Mutations in an antibody Fv against PduA

The starting design is an antibody Fv modelled against a helix and neighbouring strand of the propanediol utilization protein PduA.

Target sequence: MIFLRPAVGIIEAIGLTAAIQAADTAVKAADVQLLGYELSKGKGMVTVRFSGDVGAVTAALEAAVAAAREVSGVYASLVLPKPHEELDKLLYRQKKDNVD

Starting design: VH: EVQLQESGPSLVKPSQTLSLTCSVTGDSVTSHSWSWIRKFPGNKLEYMGYIPSKGNTYYHPSLKSRISITRDTSKNQHYLQLSSVTTEDTATYYCANEFLRYWGEGTLVTVSA VL: DIVLTQSPATLSVTPGDSVSLSCRASQSIYLNLHWYQQKSHESPRLLIKYASTLVSGIPSRFSGSGSGTDFTLSINSVETEDFGMYFCQQSVMEPTTFGGGTKLEIK

The predicted pose of the binder on its target:
């Protein structure tokens, strides 16, 4: 049995509405699991994270970027093909754990 | 298949406004975001900005005071305006789709007195 | 700013040679690097997305590798239609930025 660490897609959208549209679009566009979101204090940016195979994550990210651009825009986006295991506490945190 | 074609003057005088048109043709989609990119002499590429079908335009920060990207959906065209040009704005200008997969043929614009 | 540095600036080869083109990022961009080809009098054409994913319709002699800061475009057995400019592009931060290019020319 071989365990592969999933890739993670991250989009930092400008505004909550853009982030919600990005998240909804990402999970509809490909076989990815929504990991959560985090609000950036004072800047109005929202980070959305999702996981899956690298191919699925790249497809979902492209769709999410397109969706966010149709609302308020995107500050940054990236694919982490093999996240370092020490990032698990940041990437797989619950919403309550990420926002105080 | 989506096709993109730039048009506009090939020569612009310093301090004037550079104005270009991107005509989009195809049998499928005209509702996406559209980008403008330029290539300087010496092969340096610079992303200039995009206009989404809704939402707000994005402009490269270094151009923000001089650039305008607009559209006319009835003509299926997008437009680039760059004001107060200098010889440093001499470049080949391209329009492209959102993820830079489809590019126009490009148009050389020379800024000289 | 994420700066992409391509090397060499020019690469002279004979058709049939295999070559590698380098793109180095000023900070980690993970796999978020894309490769373009631009032949004389043509517009850029996307070859590789996300470091290693070959775009549909691009010949299999093209391949990409790397992650983080160091990326390579490889051409196995260069053909005469492959001569031209090659650019890398990062998509992590807006604005997207491009490398300075590598010219692949006939020896």
């Amino acid at each position: 049995m071989i365990f592969l660490r999933p890739a993670v897609g991250i989009i930092e959208a400008i505004g909550l509405t853009a982030a919600i549209q990005a998240a909804d679009t990402a999970v509809k566009a490909a076989d990815v699991q929504l990991l959560g979101y985090e609000l950036s204090k004072g800047k109005g940016m929202v980070t959305v994270r999702f996981s899956g195979d690298v191919g699925a994550v790249t497809a979902a990210l492209e769709a999410a970027v397109a969706a966010a651009r149709e609302v308020s825009g995107v500050y940054a986006s990236l694919v982490l093909p093999k996240p370092h295991e020490e990032l698990d506490k940041l990437l797989y945190r619950q919403k309550k754990d990420n926002v105080d | 298949e989506v096709q993109l074609q730039e048009s506009g003057p090939s020569l612009v005088k310093p301090s004037q406004t550079l104005s270009l048109t991107c005509s989009v043709t195809g049998d499928s989609v005209t509702s996406h975001s559209w980008s403008w990119i330029r290539k300087f002499p010496g092969n340096k590429l610079e992303y200039m900005g995009y206009i989404p079908s809704k939402g707000n335009t994005y402009y490269h920060p270094s151009l923000k005071s001089r650039i305008s990207i607009t559209r006319d959906t009835s003509k299926n065209q997008h437009y680039l305006q760059l004001s107060s040009v200098t010889t440093e704005d001499t470049a080949t200008y391209y329009c492209a789709n959102e993820f830079l997969r489809y590019w126009g043929e490009g148009t050389l614009v020379t800024v000289s007195a | 700013d994420i700066v992409l540095t391509q090397s060499p600036a020019t690469l002279s080869v004979t058709p049939g040679d295999s070559v590698s083109l380098s793109c180095r990022a000023s900070q980690s961009i993970y796999l978020n690097l894309h490769w373009y080809q631009q032949k004389s009098h043509e517009s850029p054409r996307l070859l590789i997305k996300y470091a290693s994913t070959l775009v549909s319709g691009i010949p299999s002699r093209f391949s990409g590798s790397g992650s983080g800061t160091d990326f390579t475009l490889s051409i196995n057995s260069v053909e005469t239609e492959d001569f031209g400019m090659y650019f890398c592009q990062q998509s992590v931060m807006e604005p997207t930025t491009f490398g300075g290019g590598t010219k692949l020319e006939i020896k």

Nothing here comes from an assay; every structure and every effect on binding is a model's prediction. Numbering is sequential along each chain, and binder residues are marked VH or VL.

VH faces the helix. VH Phe99 lies against target Glu62, Val65 and Ala66, while VH Ser53 and Lys54 hydrogen-bond to target Glu70. Target Arg69 rests against VH Tyr50 and forms salt bridges with VH Glu98 and VL Glu94. VL covers the strand, with hydrogen bonds from VL Val92 and Asn32 to the backbone of target Ser77 and Val79, respectively. VL Tyr50 reaches the helix at Thr58 and Glu62.

Candidate 1 combines VL N32W and VL Y50R. Its predicted interaction is far weaker than that of the starting design, which remains the incumbent. VL Asn32 in CDR-L1 touches target Leu78 besides bonding to Val79, and tryptophan cannot copy that small amide. Arginine replaces the CDR-L2 ring lying on the helix. The variant cannot be placed reliably, and this pairing does not separate the two effects.

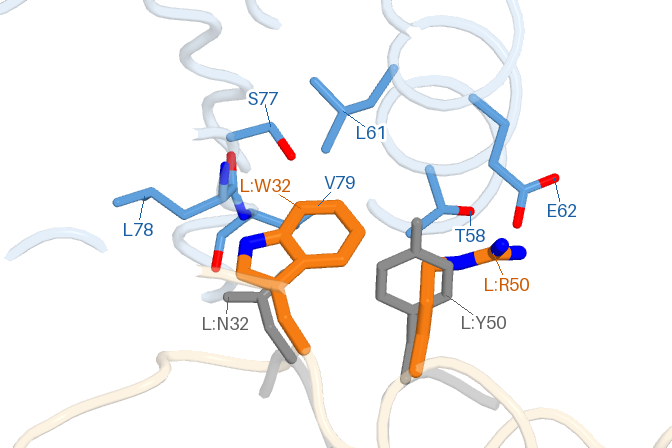
VL N32W and Y50R are laid onto the earlier pose near target Thr58, Glu62, Leu78 and Val79, with old side chains gray, new ones orange and target residues blue. Only one of the repeated predictions is pictured each time, with dashes for its possible hydrogen bonds; the discussion ignores those that don't recur across predictions.

Candidate 2 is VH R101Y, in CDR-H3. Predicted binding improves greatly. The arginine has no stable contact with the target, whereas the tyrosine lies against target Glu62 and hydrogen-bonds to it. A rigid ring may position a donor better than a flexible charged chain does. Although VH Pro52 loses its packing with target Glu70, this candidate becomes the incumbent.

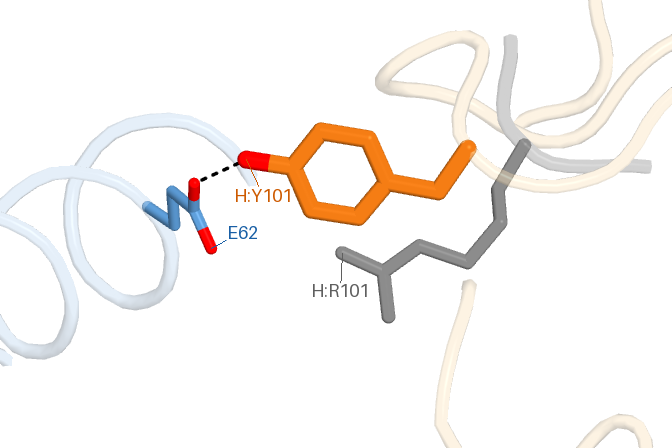
VH R101Y is shown beside target Glu62.

Candidate 3 pairs VH S53R with VL Y30M. Under these mutations, computed binding is far worse. In CDR-H2, arginine only rests against target Glu70, and the hydrogen bonds from VH Ser53 and Lys54 disappear. In CDR-L1, methionine keeps the tyrosine's contacts with target Leu78 and Leu80. The lost bonds are a plausible cause, but neither mutation is tested alone.

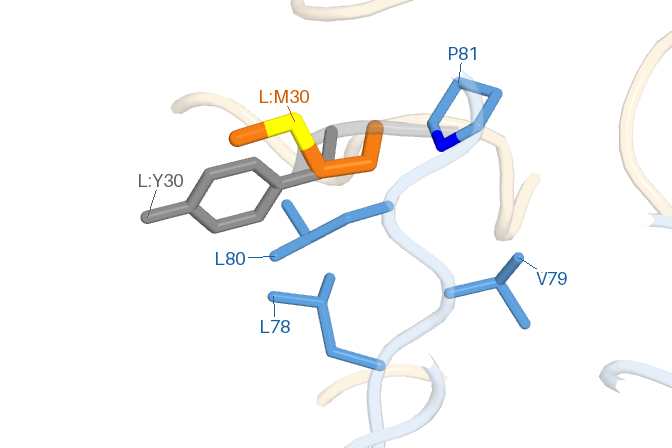
VL Y30M is shown with target Leu78, Val79, Leu80 and Pro81.

Candidate 4 carries VL N32L and VL E94W, which make for a far worse predicted binder. Leucine cannot supply the asparagine's hydrogen bond to target Val79, and tryptophan in CDR-L3 lacks the charge that pairs with target Arg69. Either loss could matter, though the new pose is too uncertain to interpret.

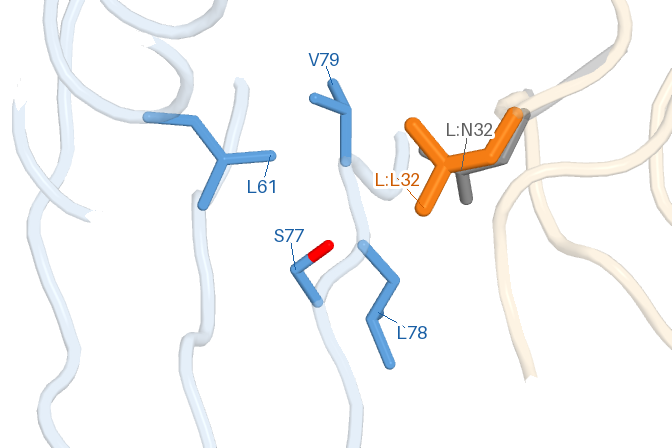
VL N32L is laid onto the earlier pose near target Leu61, Ser77, Leu78 and Val79.

Candidate 5 is VL Y50R alone. Its computed effect, judged against the incumbent, is a large reduction in binding. In the incumbent, VL Tyr50 touches target Thr58 and Val79 and hydrogen-bonds to Glu62. Arginine could in principle pair with that glutamate, yet no dependable pose emerges. Opposite charge seems a poor substitute for the ring's fit between helix and strand.

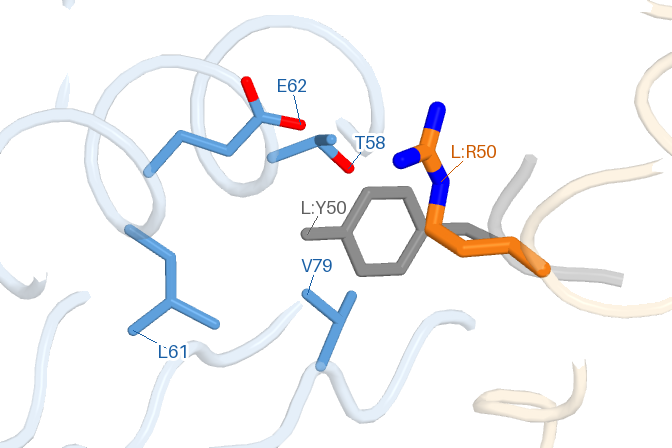
VL Y50R is shown with target Thr58, Leu61, Glu62 and Val79.

Candidate 6 is VL Y50N. With it in place, binding is predicted to be far weaker than the incumbent's. Asparagine can form hydrogen bonds but has neither the reach nor the surface of tyrosine. The model again settles on no clear arrangement. Together with the arginine result, this suggests that polarity alone is insufficient here.

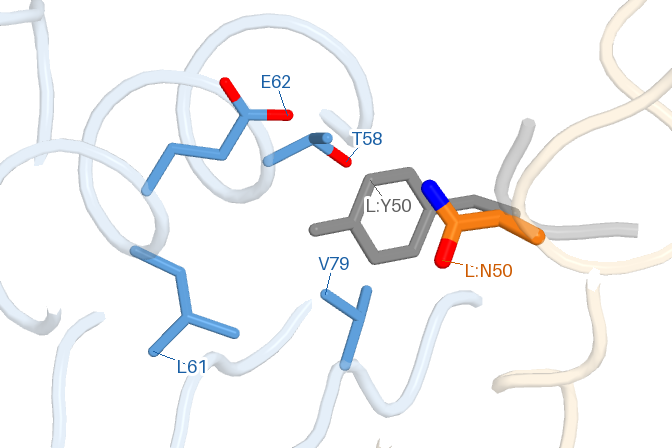
VL Y50N is shown with target Thr58, Leu61, Glu62 and Val79.

Candidate 7 is VH F99W, and its modelled interaction loses much of the incumbent's strength. The CDR-H3 phenylalanine sits on target Glu62 and Val65. Tryptophan keeps these contacts and adds Ala66, but VH Tyr101 no longer packs against target Glu62. The larger ring may disturb its neighbour, although the contacts hardly explain so large a drop.

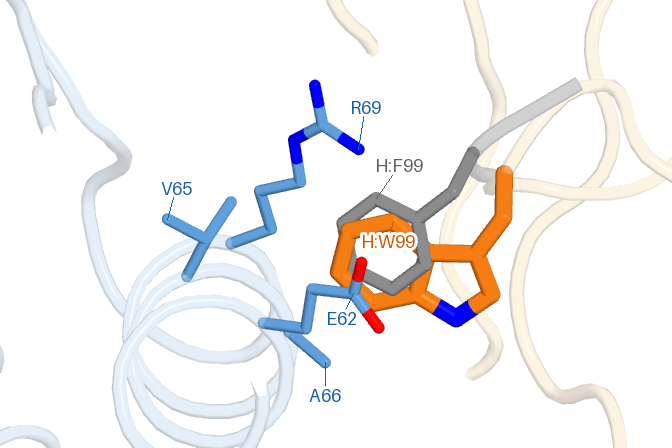
VH F99W is shown with target Glu62, Val65, Ala66 and Arg69.

Candidate 8 combines VH G55R and VH F99T. Predicted binding deteriorates sharply. VH Gly55 in CDR-H2 only grazes target Arg69, Glu70 and Val71, so arginine might crowd that edge or strain the loop. Threonine removes the ring covering target Glu62 and Val65. Without a trustworthy pose or separate tests, the cause stays open.

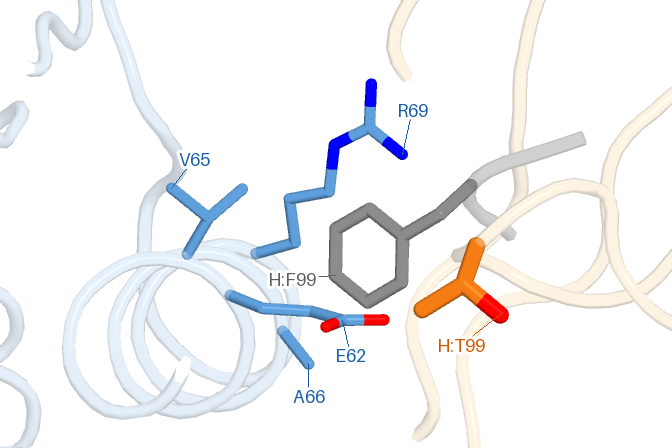
VH F99T is shown with target Glu62, Val65, Ala66 and Arg69.

Candidate 9 is VH P52T, under which computed binding is better. The CDR-H2 proline scarcely meets target Arg69 and Glu70, while threonine nestles against both and hydrogen-bonds to Glu70. VH Lys54 now leans on that glutamate, and VH Asn56 bonds to the backbone of both target residues. The added hydroxyl and freer backbone probably help the loop settle on the helix. This is the new incumbent.

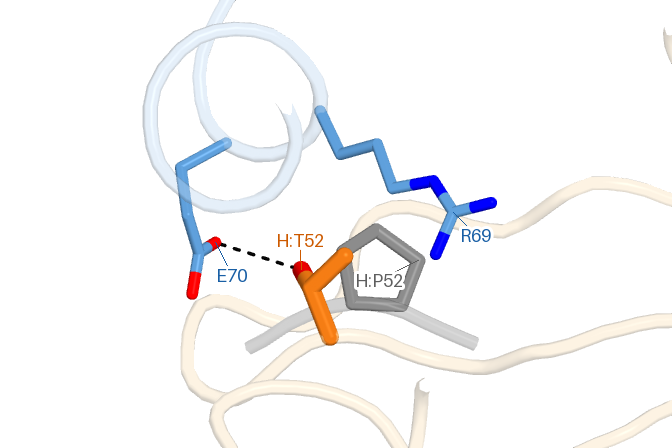
VH P52T is shown beside target Arg69 and Glu70.

Candidate 10 carries VL V55M and VL T96Y, which make for a better predicted binder. Neither valine nor methionine at VL 55 in CDR-L2 holds a target contact. In CDR-L3, tyrosine hydrogen-bonds to target Arg69, where threonine has no lasting partner. That arginine also gains a bond from VH Ser33 and loses its salt bridge with VH Glu98, while VL Ser52 bonds to target Arg5. The tyrosine's reach may help, but its effect is not isolated. Both mutations pass into the incumbent.

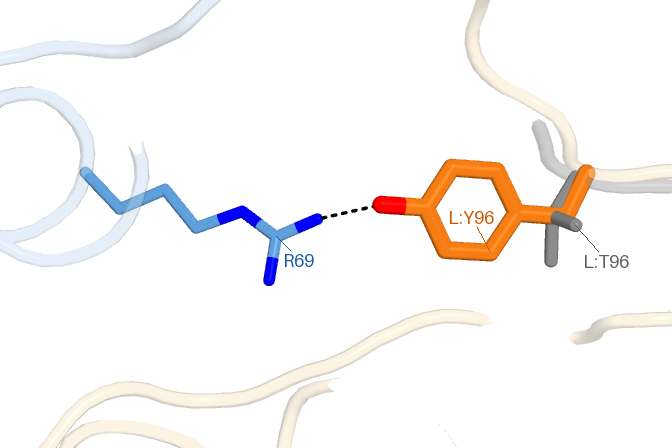
VL T96Y is shown beside target Arg69.

Candidate 11 is VH S53T, and its predicted effect on binding is roughly neutral. Both residues make a backbone hydrogen bond with target Glu70, which may explain why the extra methyl group is tolerated. VL Val92 loses its contact with target Leu78. The incumbent stays.

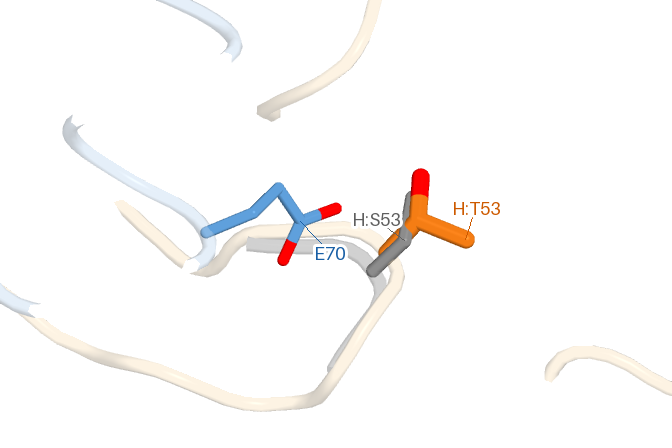
VH S53T is shown beside target Glu70.

Candidate 12 is VL L31F. With it in place, modelled binding is far weaker than the incumbent's. The CDR-L1 leucine touches target Val79, Leu80 and Pro81 and bonds backbone to backbone with Val79. Phenylalanine reaches target Val54 but gives up Leu80 and that bond. VL Tyr50 also loses target Val79, and VL Ser52 loses target Arg5. The bulkier ring may shift the loop away from the strand.

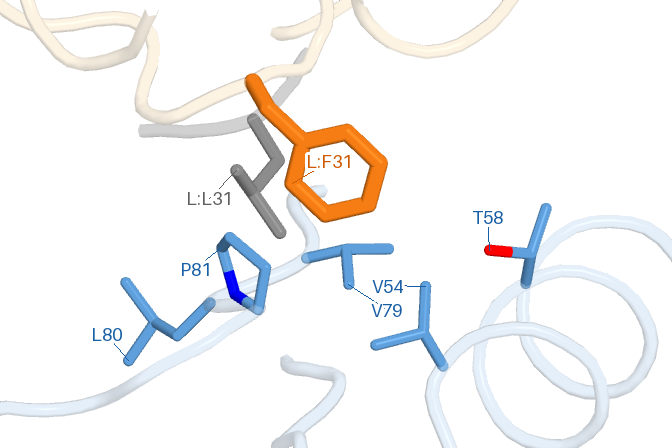
VL L31F is shown with target Val54, Thr58, Val79, Leu80 and Pro81.

Candidate 13 pairs VH Y50G with VL S91T, and its computed interaction loses strength against the incumbent. Glycine removes the CDR-H2 ring lying against target Arg69, while threonine in CDR-L3 preserves the backbone hydrogen bond with target Ser77. Target Arg69 trades VH Ser33 for VH Tyr58 and Glu98. VH His32 parts from target Ala66, and VL Met93 from target Tyr75. The new partners may not make up for the ring, though either mutation could contribute.

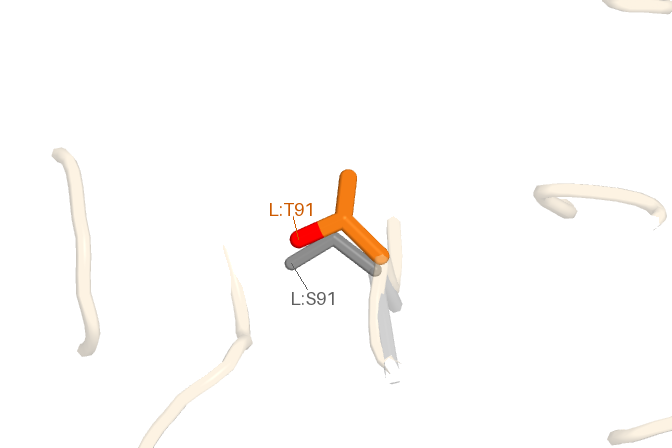
VL S91T is shown with no target residue near enough to be drawn.

Candidate 14 is VL S52G, in CDR-L2. Predicted binding remains comparable. The serine's hydrogen bond to target Arg5 disappears, target Arg69 exchanges VH Ser33 for VH Glu98, and VL Val92 loses target Leu78. The bond to the target loop appears dispensable, or else the restored salt bridge offsets it. The incumbent is kept.

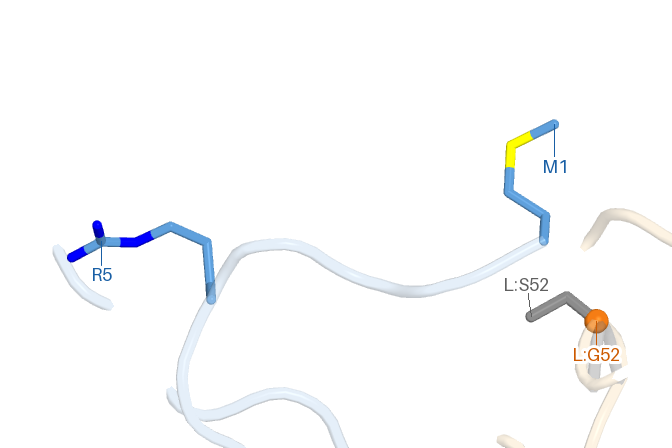
VL S52G is shown with target Met1 and Arg5.

Candidate 15 is VL L31V, under which binding is expected to be worse. Valine still touches target Val79 and Pro81 but loses Leu80 and the backbone bond to Val79. The bond from VL Ser52 to target Arg5 also goes. Since both a smaller and a larger side chain break the backbone pairing, leucine's particular shape seems to matter.

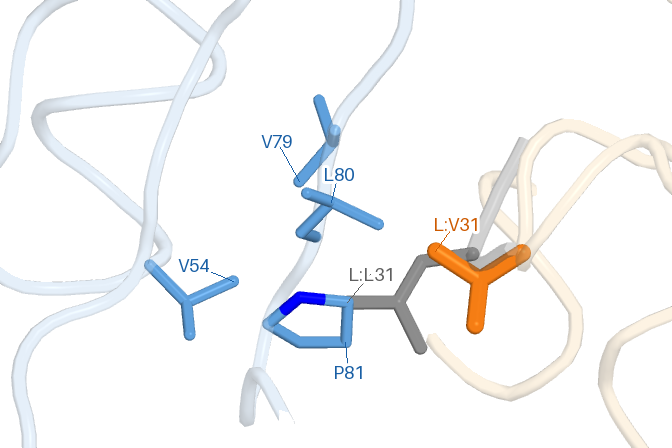
VL L31V is shown with target Val54, Val79, Leu80 and Pro81.

The best design overall is candidate 10, carrying VH P52T, VH R101Y, VL V55M and VL T96Y. It is predicted to bind far better than the starting design, and its interface is modelled with confidence.

Final design: VH: EVQLQESGPSLVKPSQTLSLTCSVTGDSVTSHSWSWIRKFPGNKLEYMGYITSKGNTYYHPSLKSRISITRDTSKNQHYLQLSSVTTEDTATYYCANEFLYYWGEGTLVTVSA VL: DIVLTQSPATLSVTPGDSVSLSCRASQSIYLNLHWYQQKSHESPRLLIKYASTLMSGIPSRFSGSGSGTDFTLSINSVETEDFGMYFCQQSVMEPYTFGGGTKLEIK

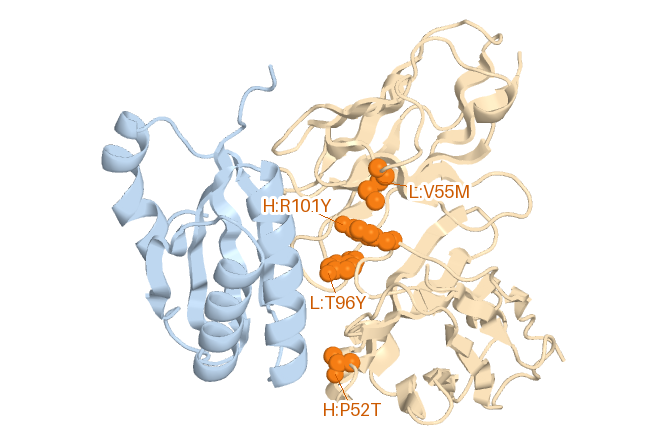
The final complex has the target in pale blue, the binder in pale orange and the side chains that differ from the start as orange spheres.

Along the target helix, the predictions favor well-fitted rings and hydroxyl groups. Target Glu62 takes hydrogen bonds from tyrosines at VH 101 and VL 50, with phenylalanine at VH 99 alongside. Target Glu70 suits threonine at VH 52 and serine or threonine at VH 53. Target Arg69 is surrounded by VH Tyr50, VH Ser33, VL Glu94 and VL Tyr96, although none of these is tested alone.

Along the strand, the predictions favor preserving backbone hydrogen bonds, with leucine at VL 31 and, less certainly, asparagine at VL 32 holding target Val79. The side chain at VL 52 appears optional. The changes to avoid are resizing VL Leu31, enlarging VH Phe99, swapping VL Tyr50 for a nonaromatic polar residue and, probably, replacing hydrogen-bonding or charged partners with hydrophobic bulk.